# Residue replacements in a nanobody against a RepL domain-containing protein

The target was the plasmid replication protein RepL domain-containing protein from unclassified Candidatus Bathyarchaeota.

Target sequence, possibly a single domain of the protein: MKVLVRRSGREAQRIIRDIAVLIRNTTWKCGRMERLVVNYLQRQLQRCGRAQTPVKDMLQYFKLSGKQKSEFFEAIKRLEKRHIIKIKEF

Starting nanobody (VHH), numbered sequentially along the chain: EVQLVESGGGVVQPGRSLRLSCAASGFTLSSYAMHWVRQAPGKGLEWIGNILTDGTTNYNPSLKSLVTISRDDSTNTLYLQMNSLRAEDTAIYYCAKLFFFFEPLRPGGPGDYWGKGTLVTVSS

Here is the predicted structure of the unmutated complex.
Amino acid sequence: MKVLVRRSGREAQRIIRDIAVLIRNTTWKCGRMERLVVNYLQRQLQRCGRAQTPVKDMLQYFKLSGKQKSEFFEAIKRLEKRHIIKIKEF
Amino acid sequence: EVQLVESGGGVVQPGRSLRLSCAASGFTLSSYAMHWVRQAPGKGLEWIGNILTDGTTNYNPSLKSLVTISRDDSTNTLYLQMNSLRAEDTAIYYCAKLFFFFEPLRPGGPGDYWGKGTLVTVSS
């Protein structure tokens, strides 16, 4: 089956409402967008004592548009697949 | 229910010091990161600093270490010590329990609790 980008349109909308949680504090072999996500979650730990945030807050903070939005959601999926982050319902 | 009540504000002369208090009820202060935030007239919310559960403090660099945050676990009270006050420090000062941190600060996110604020006026 092909990459889930097209079928993930609804998944992306659902993920926006969910909470990203940092499970492993690492940027090893991460691309730029993945590192931005991990660094943002590390900042949440520093500011609130919990490494978690609504996905929509990251999207808004990075001011992403068009292609960058797609790259962001793909980065979320890769981080989740590697168990660096977890996505939980709010 | 969670309540945060700030006190200690008032009119002070420039160069003086002031300590603000934030009495918390309905939760244990030391179990959460706690924040001080201020809003000068006509301006947006400005984060002053926090104290984390382990007692670590972090401060807004623009406030030049003029402030010190502490808490007293036995009285469940958060403090903000301000020194060498200037007219630009005139603001309403809030203590806050913030669930998620967003920059710039935004009013009332889910799970956030704010006190009513206490006014500090620095005037000669």
């Amino acid at each position: 089956m092909k990459v889930l980008v097209r079928r993930s349109g609804r998944e992306a909308q659902r993920i926006i409402r969910d909470i990203a949680v940092l499970i492993r504090n690492t940027t090893w072999k991460c691309g730029r967008m993945e590192r931005l996500v991990v660094n943002y979650l590390q900042r949440q730990l520093q500011r609130c004592g919990r490494a978690q945030t609504p996905v929509k807050d990251m999207l808004q903070y990075f001011k992403l548009s068009g292609k960058q939005k797609s790259e962001f959601f793909e980065a979320i999926k890769r981080l989740e697949k590697r168990h660096i982050i977890k996505i939980k319902e709010f | 229910e969670v309540q945060l009540v700030e006190s200690g504000g008032g009119v002070v002369q420039p160069g003086r010091s002031l300590r603000l208090s934030c009495a918390a009820s309905g939760f244990t202060l030391s179990s959460y990161a706690m924040h001080w935030v201020r809003q000068a007239p006509g301006k947006g919310l400005e984060w002053i600093g926090n104290i984390l559960t382990d007692g670590t403090t972090n401060y807004n660099p623009s406030l030049k270490s003029l402030v010190t945050i502490s808490r007293d676990d036995s009285t469940n009270t958060l403090y903000l010590q301000m020194n060498s006050l200037r007219a630009e420090d005139t603001a309403i000062y809030y203590c806050a329990k913030l669930f998620f941190f967003f920059e710039p600060l935004r009013p009332g996110g889910p799970g956030d609790y704010w006190g009513k604020g206490t006014l500090v006026t620095v005037s000669s």

All structures and changes in binding came from computational prediction, and none was measured in the lab.

## F100Y

Phe100, in the binder's CDR3, lay against target Ile19, Gln52, Thr53, Pro54 and Phe90 and was replaced with tyrosine. The prediction was that, should F100Y be made, recognition of the target would continue essentially unaltered.

Tyr100 still met target Gln52, Thr53 and Pro54, but no longer Ile19 or Phe90. An aromatic ring against that strand may have been sufficient, with the hydroxyl adding no net benefit. The starting sequence remained the working design.

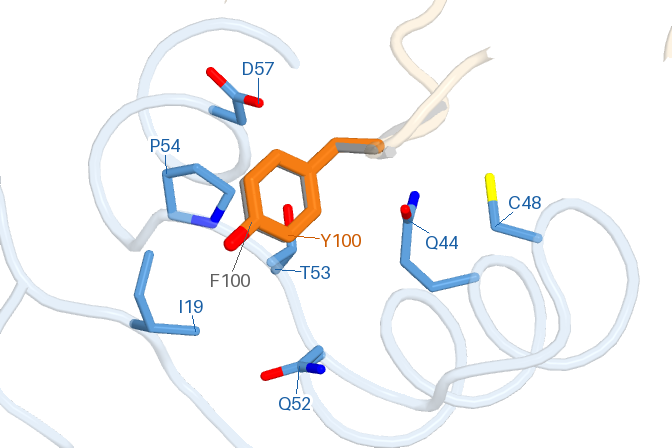
F100Y, with the old side chain in gray, the new one in orange, and target residues including Ile19, Gln52, Thr53 and Pro54 in blue. In every panel, a dashed line is a polar contact in that particular model; only those that persist from model to model count as bonds in the text.

## R106M

Methionine replaced the binder's CDR3 residue Arg106, which had formed a salt bridge with target Asp57. Adding R106M was expected to make binding far weaker.

The variant could not be placed reliably on the target. Methionine is long and flexible but uncharged, so losing the partner for the aspartate was the likely cause. Arg106 was retained.

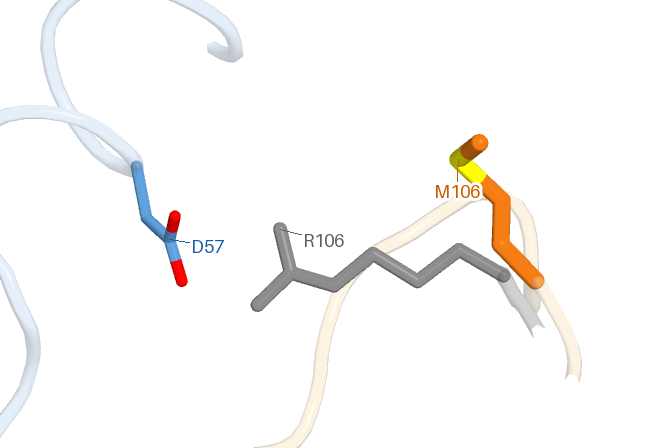
R106M, shown with target Asp57.

## N50W

Asn50, in the binder's CDR2, hydrogen-bonded to the backbone of target Arg47 and was changed to tryptophan. The computed effect of N50W on binding was strongly detrimental.

No dependable arrangement of the complex emerged. The bulky indole probably could not reproduce the small amide's hydrogen bond in the space available. The replacement was dropped.

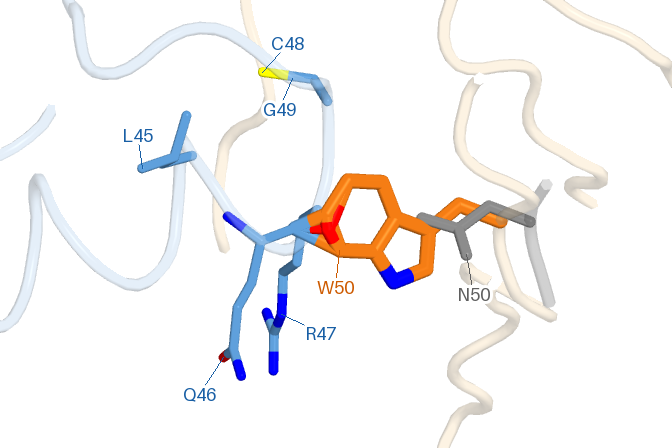
N50W beside the target stretch from Leu45 to Gly49.

## A33F

The binder's CDR1 residue Ala33 rested against target Cys48 and was replaced with phenylalanine. Assessed against the target, variant A33F showed a large loss in predicted affinity.

Its position on the target was uncertain. Where a methyl group already reached the cysteine, a phenyl ring plausibly held the two surfaces apart. Ala33 stayed.

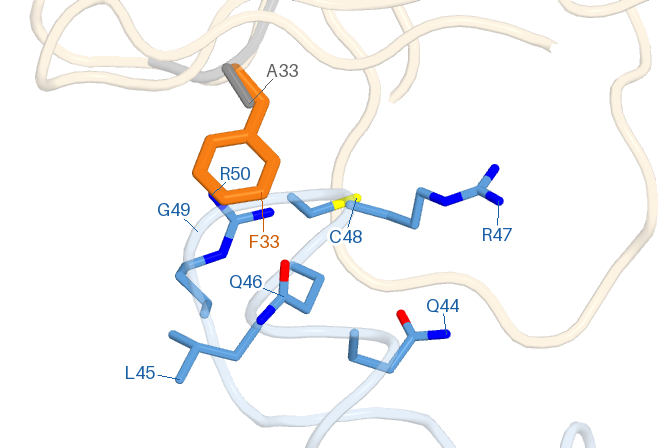
A33F laid onto the working design's pose, near target Arg47, Cys48 and Gly49.

## F101D

Aspartate replaced Phe101 in the binder's CDR3, a residue that lay against target Arg47 and made a backbone hydrogen bond to target Gln44. If the binder underwent F101D, its complex with the target was predicted to form far less readily.

The modelling did not settle on a binding mode. Although aspartate can pair with arginine, this position seemed to depend on a broad ring lying along the arginine side chain. The working design kept Phe101.

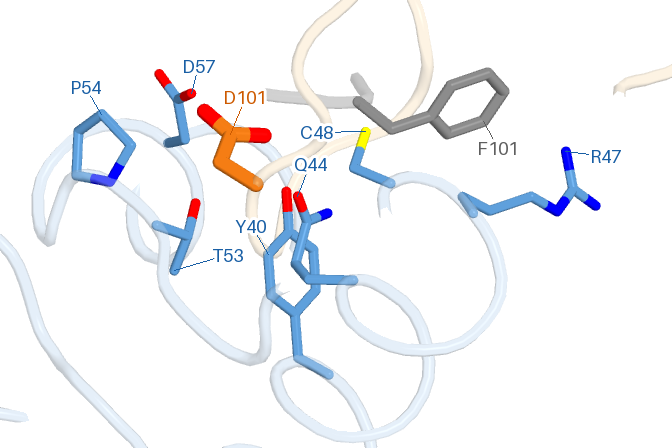
F101D superimposed on the working design's pose, with target residues including Gln44 and Arg47.

## N50Y

Tyrosine took the place of binder Asn50, the CDR2 hydrogen-bond partner of the target's Arg47 backbone. Should N50Y be made, recognition of the target was expected to deteriorate sharply.

No contacts could be assigned with confidence. Tyrosine can form hydrogen bonds, but its hydroxyl sits at the far end of a rigid ring, so, like tryptophan, it probably reached too far. Asn50 was kept.

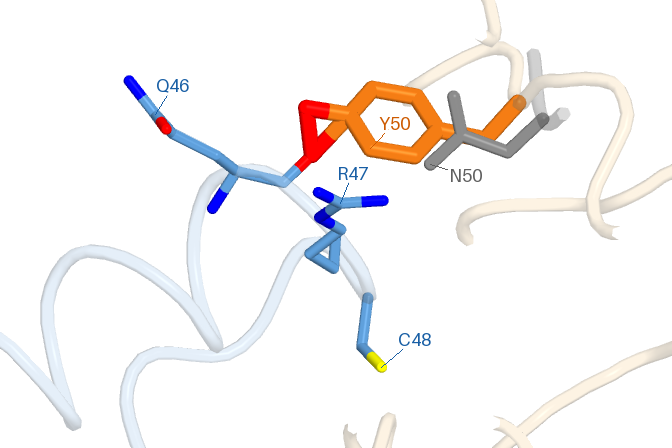
N50Y with target Gln46, Arg47 and Cys48.

## A33L

Binder Ala33, the CDR1 contact with target Cys48, was changed to leucine. Adding A33L was predicted to make binding much weaker.

The variant had no well-defined placement. Leucine is smaller and more flexible than phenylalanine, which suggested that added bulk mattered even without a ring. It was not carried forward.

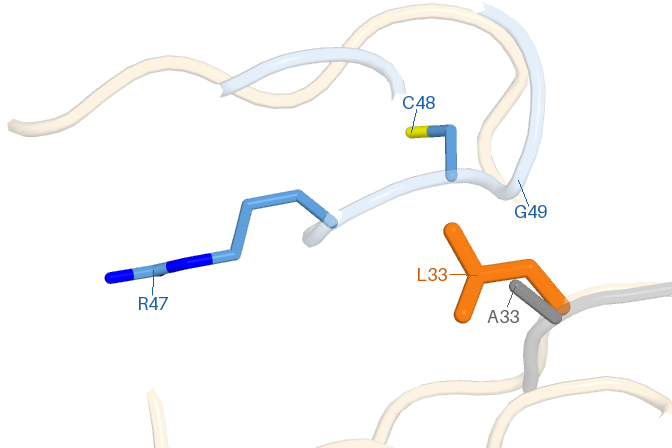
A33L laid onto the working design's pose, beside target Arg47, Cys48 and Gly49.

## A33W

Tryptophan was placed at binder position 33, where alanine had met target Cys48. The modelled effect of A33W on binding was severely detrimental.

The geometry of the complex was left unresolved. Together with the phenylalanine and leucine variants, this pointed to a close approach between CDR1 and the target, with little spare room. Alanine remained.

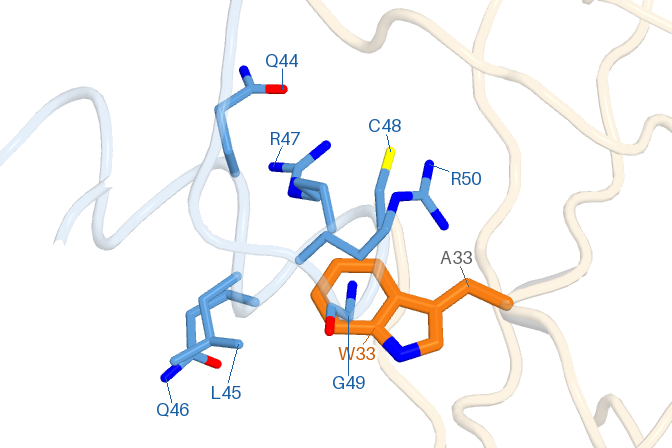
A33W overlaid on the working design's pose, along target residues Gln44 to Arg50.

## F102D

Phe102, in the binder's CDR3, contacted the target's helical residues Asp57, Gln60 and Tyr61 and was replaced with aspartate. Variant F102D registered a large loss in computed affinity.

No reliable complex was obtained. The replacement removed a broad packing surface and may also have put a negative charge near target Asp57. Phe102 was retained.

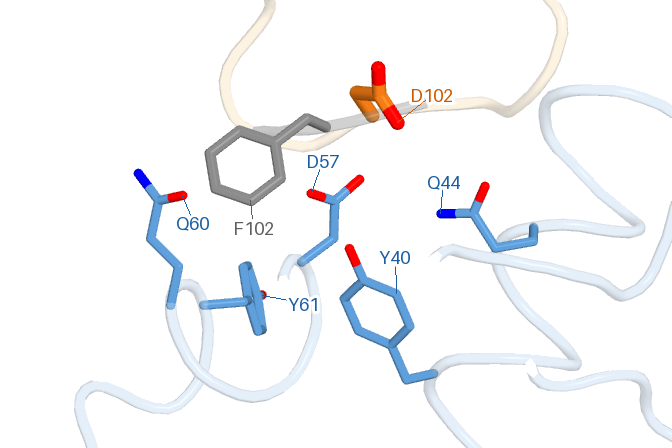
F102D laid onto the working design's pose, with target residues including Asp57, Gln60 and Tyr61.

## P110T

Threonine replaced the binder's CDR3 residue Pro110, which had no consistent contact with the target. If the binder underwent P110T, the complex was expected to form about as readily as before.

Thr110 only grazed target Phe90. The position appeared peripheral, with little need for proline's rigidity. The working design kept Pro110.

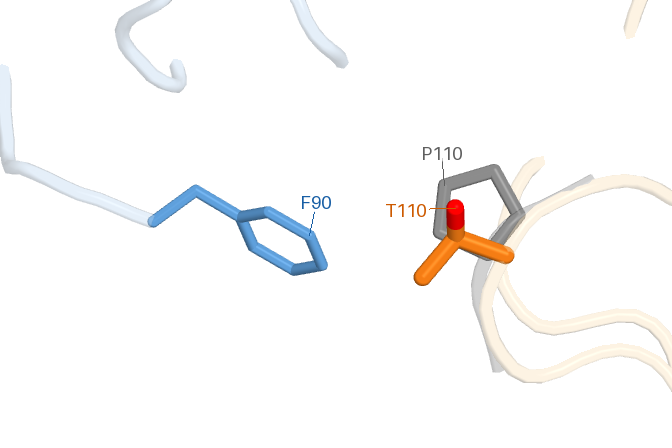
P110T, shown with target Phe90.

## F102G

Binder Phe102, whose contacts were target Asp57, Gln60 and Tyr61, was changed to glycine. The prediction was that, should F102G be made, recognition would deteriorate greatly.

This variant also lacked a trustworthy placement. Because glycine adds no charge, the missing ring was the simplest explanation shared with F102D, although a looser CDR3 could have contributed. The replacement was discarded.

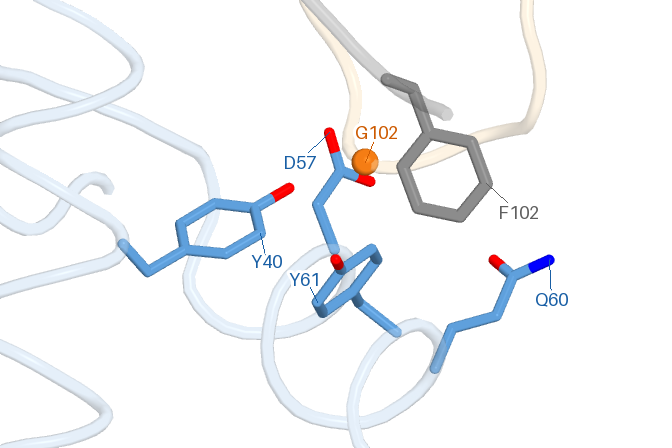
F102G superimposed on the working design's pose, near target Tyr40, Asp57, Gln60 and Tyr61.

## N58T

Asn58, in the binder's CDR2, only brushed target Gln46 and was replaced with threonine. Adding N58T was predicted to make binding tighter.

Thr58 settled against Gln46, and binder Leu52 gained a contact with target Cys48. Threonine's branched, methyl-bearing side chain may have helped seat CDR2 against this helix. The variant became the working design.

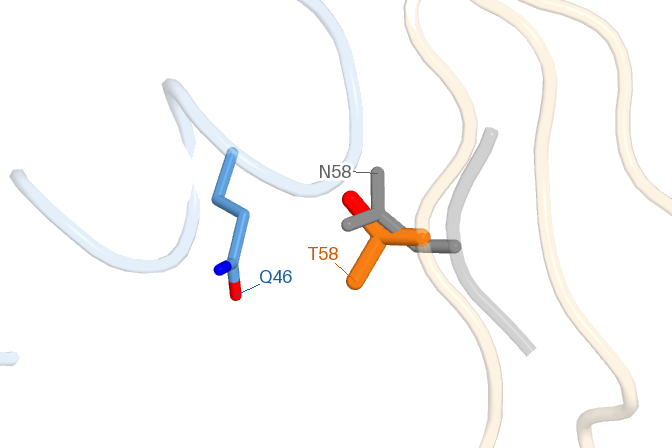
N58T beside target Gln46.

## H35W

In the design now carrying Thr58, tryptophan replaced the CDR1 residue His35, which had hydrogen-bonded to the backbone of target Arg47. The predicted effect of H35W on binding was strongly detrimental.

Trp35 lay against Arg47 without that hydrogen bond, and binder Thr58 lost its packing against target Gln46. The larger ring probably shifted the neighboring interface as well as removing a polar anchor. His35 stayed.

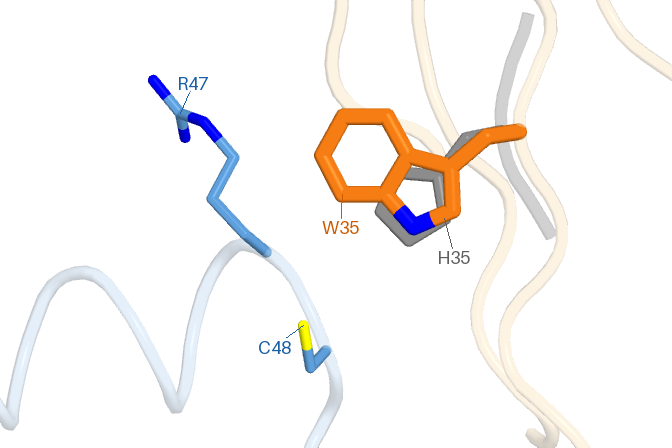
H35W with target Arg47 and Cys48.

## F99Q

Glutamine replaced the binder's CDR3 residue Phe99, which had made a backbone hydrogen bond to target Arg50 and rested against target Arg50 and Phe90. Assessed against the target, variant F99Q showed a gain in predicted affinity.

Gln99 made only glancing contact with target Cys48 and Phe90, so the contacts did not explain the gain. F99Q joined N58T in the working design.

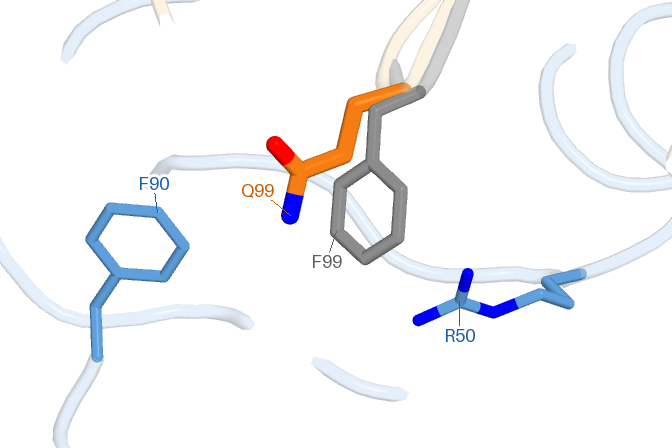
F99Q, shown with target Arg50 and Phe90.

## E103K

Glu103, in the binder's CDR3, formed salt bridges with target Arg43 and Arg47 and was changed to lysine. If the binder underwent E103K, the complex was predicted to form less readily.

Both salt bridges disappeared, and Lys103 scarcely reached target Tyr61. The reversed charge was probably repelled by the arginines. Glu103 was retained.

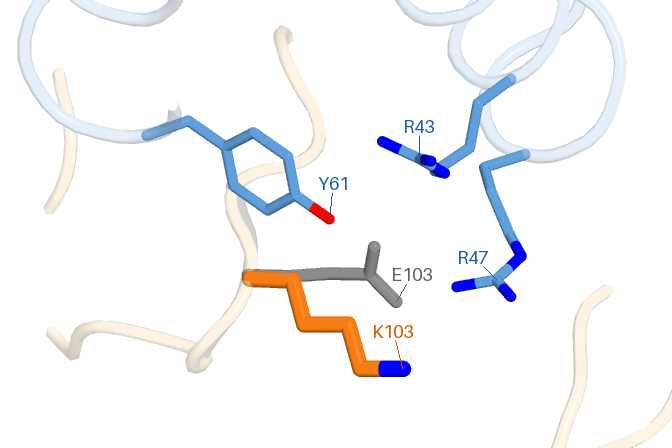
E103K with target Arg43, Arg47 and Tyr61.

## N50Q

Glutamine replaced binder Asn50, which in the working design hydrogen-bonded to the backbone of both target Gln46 and Arg47. Should N50Q be made, recognition was expected to deteriorate severely.

Gln50 kept the bond to Gln46 but merely leaned on Arg47. Binder Leu52 and Thr58 also lost their packing against target Cys48 and Gln46, respectively. Even one extra methylene seemed enough to displace CDR2, consistent with the tryptophan and tyrosine results. Asn50 remained.

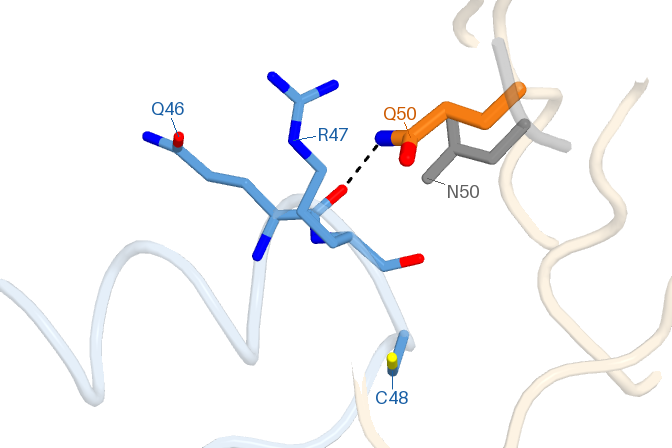
N50Q beside target Gln46, Arg47 and Cys48.

## The design carrying N58T and F99Q

The best design overall combined N58T and F99Q. It was predicted to bind far better than the starting nanobody, although confidence in its modelled interface was moderate.

Final sequence: EVQLVESGGGVVQPGRSLRLSCAASGFTLSSYAMHWVRQAPGKGLEWIGNILTDGTTTYNPSLKSLVTISRDDSTNTLYLQMNSLRAEDTAIYYCAKLQFFFEPLRPGGPGDYWGKGTLVTVSS

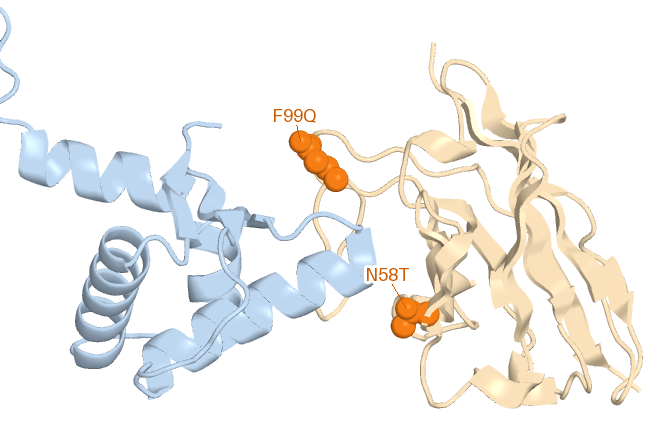
The whole final complex, with the target in pale blue, the binder in pale orange, and the replaced side chains Thr58 and Gln99 as orange spheres.

## What the predictions favored

The predictions favored a close fit around target Gln46, Arg47 and Cys48. On the binder, this meant a small Ala33 and polar side chains of suitable reach, His35 and Asn50, bonded to the target backbone. Thr58, Leu52 and the framework residue Trp47 supplied the surrounding packing, though the last two were never varied.

In the binder's CDR3, they favored aromatic rings at positions 101 and 102, along with complementary charges: Glu103 for target Arg43 and Arg47, and Arg106 for target Asp57. Binder position 100 accepted phenylalanine or tyrosine, position 110 accepted proline or threonine, and position 99 did better with glutamine than phenylalanine, for reasons that remained unclear.

The binder changes to avoid, by these predictions, were added bulk or length at 33, 35 and 50, removal of the rings at 101 and 102, charge reversal at 103 and loss of the positive charge at 106.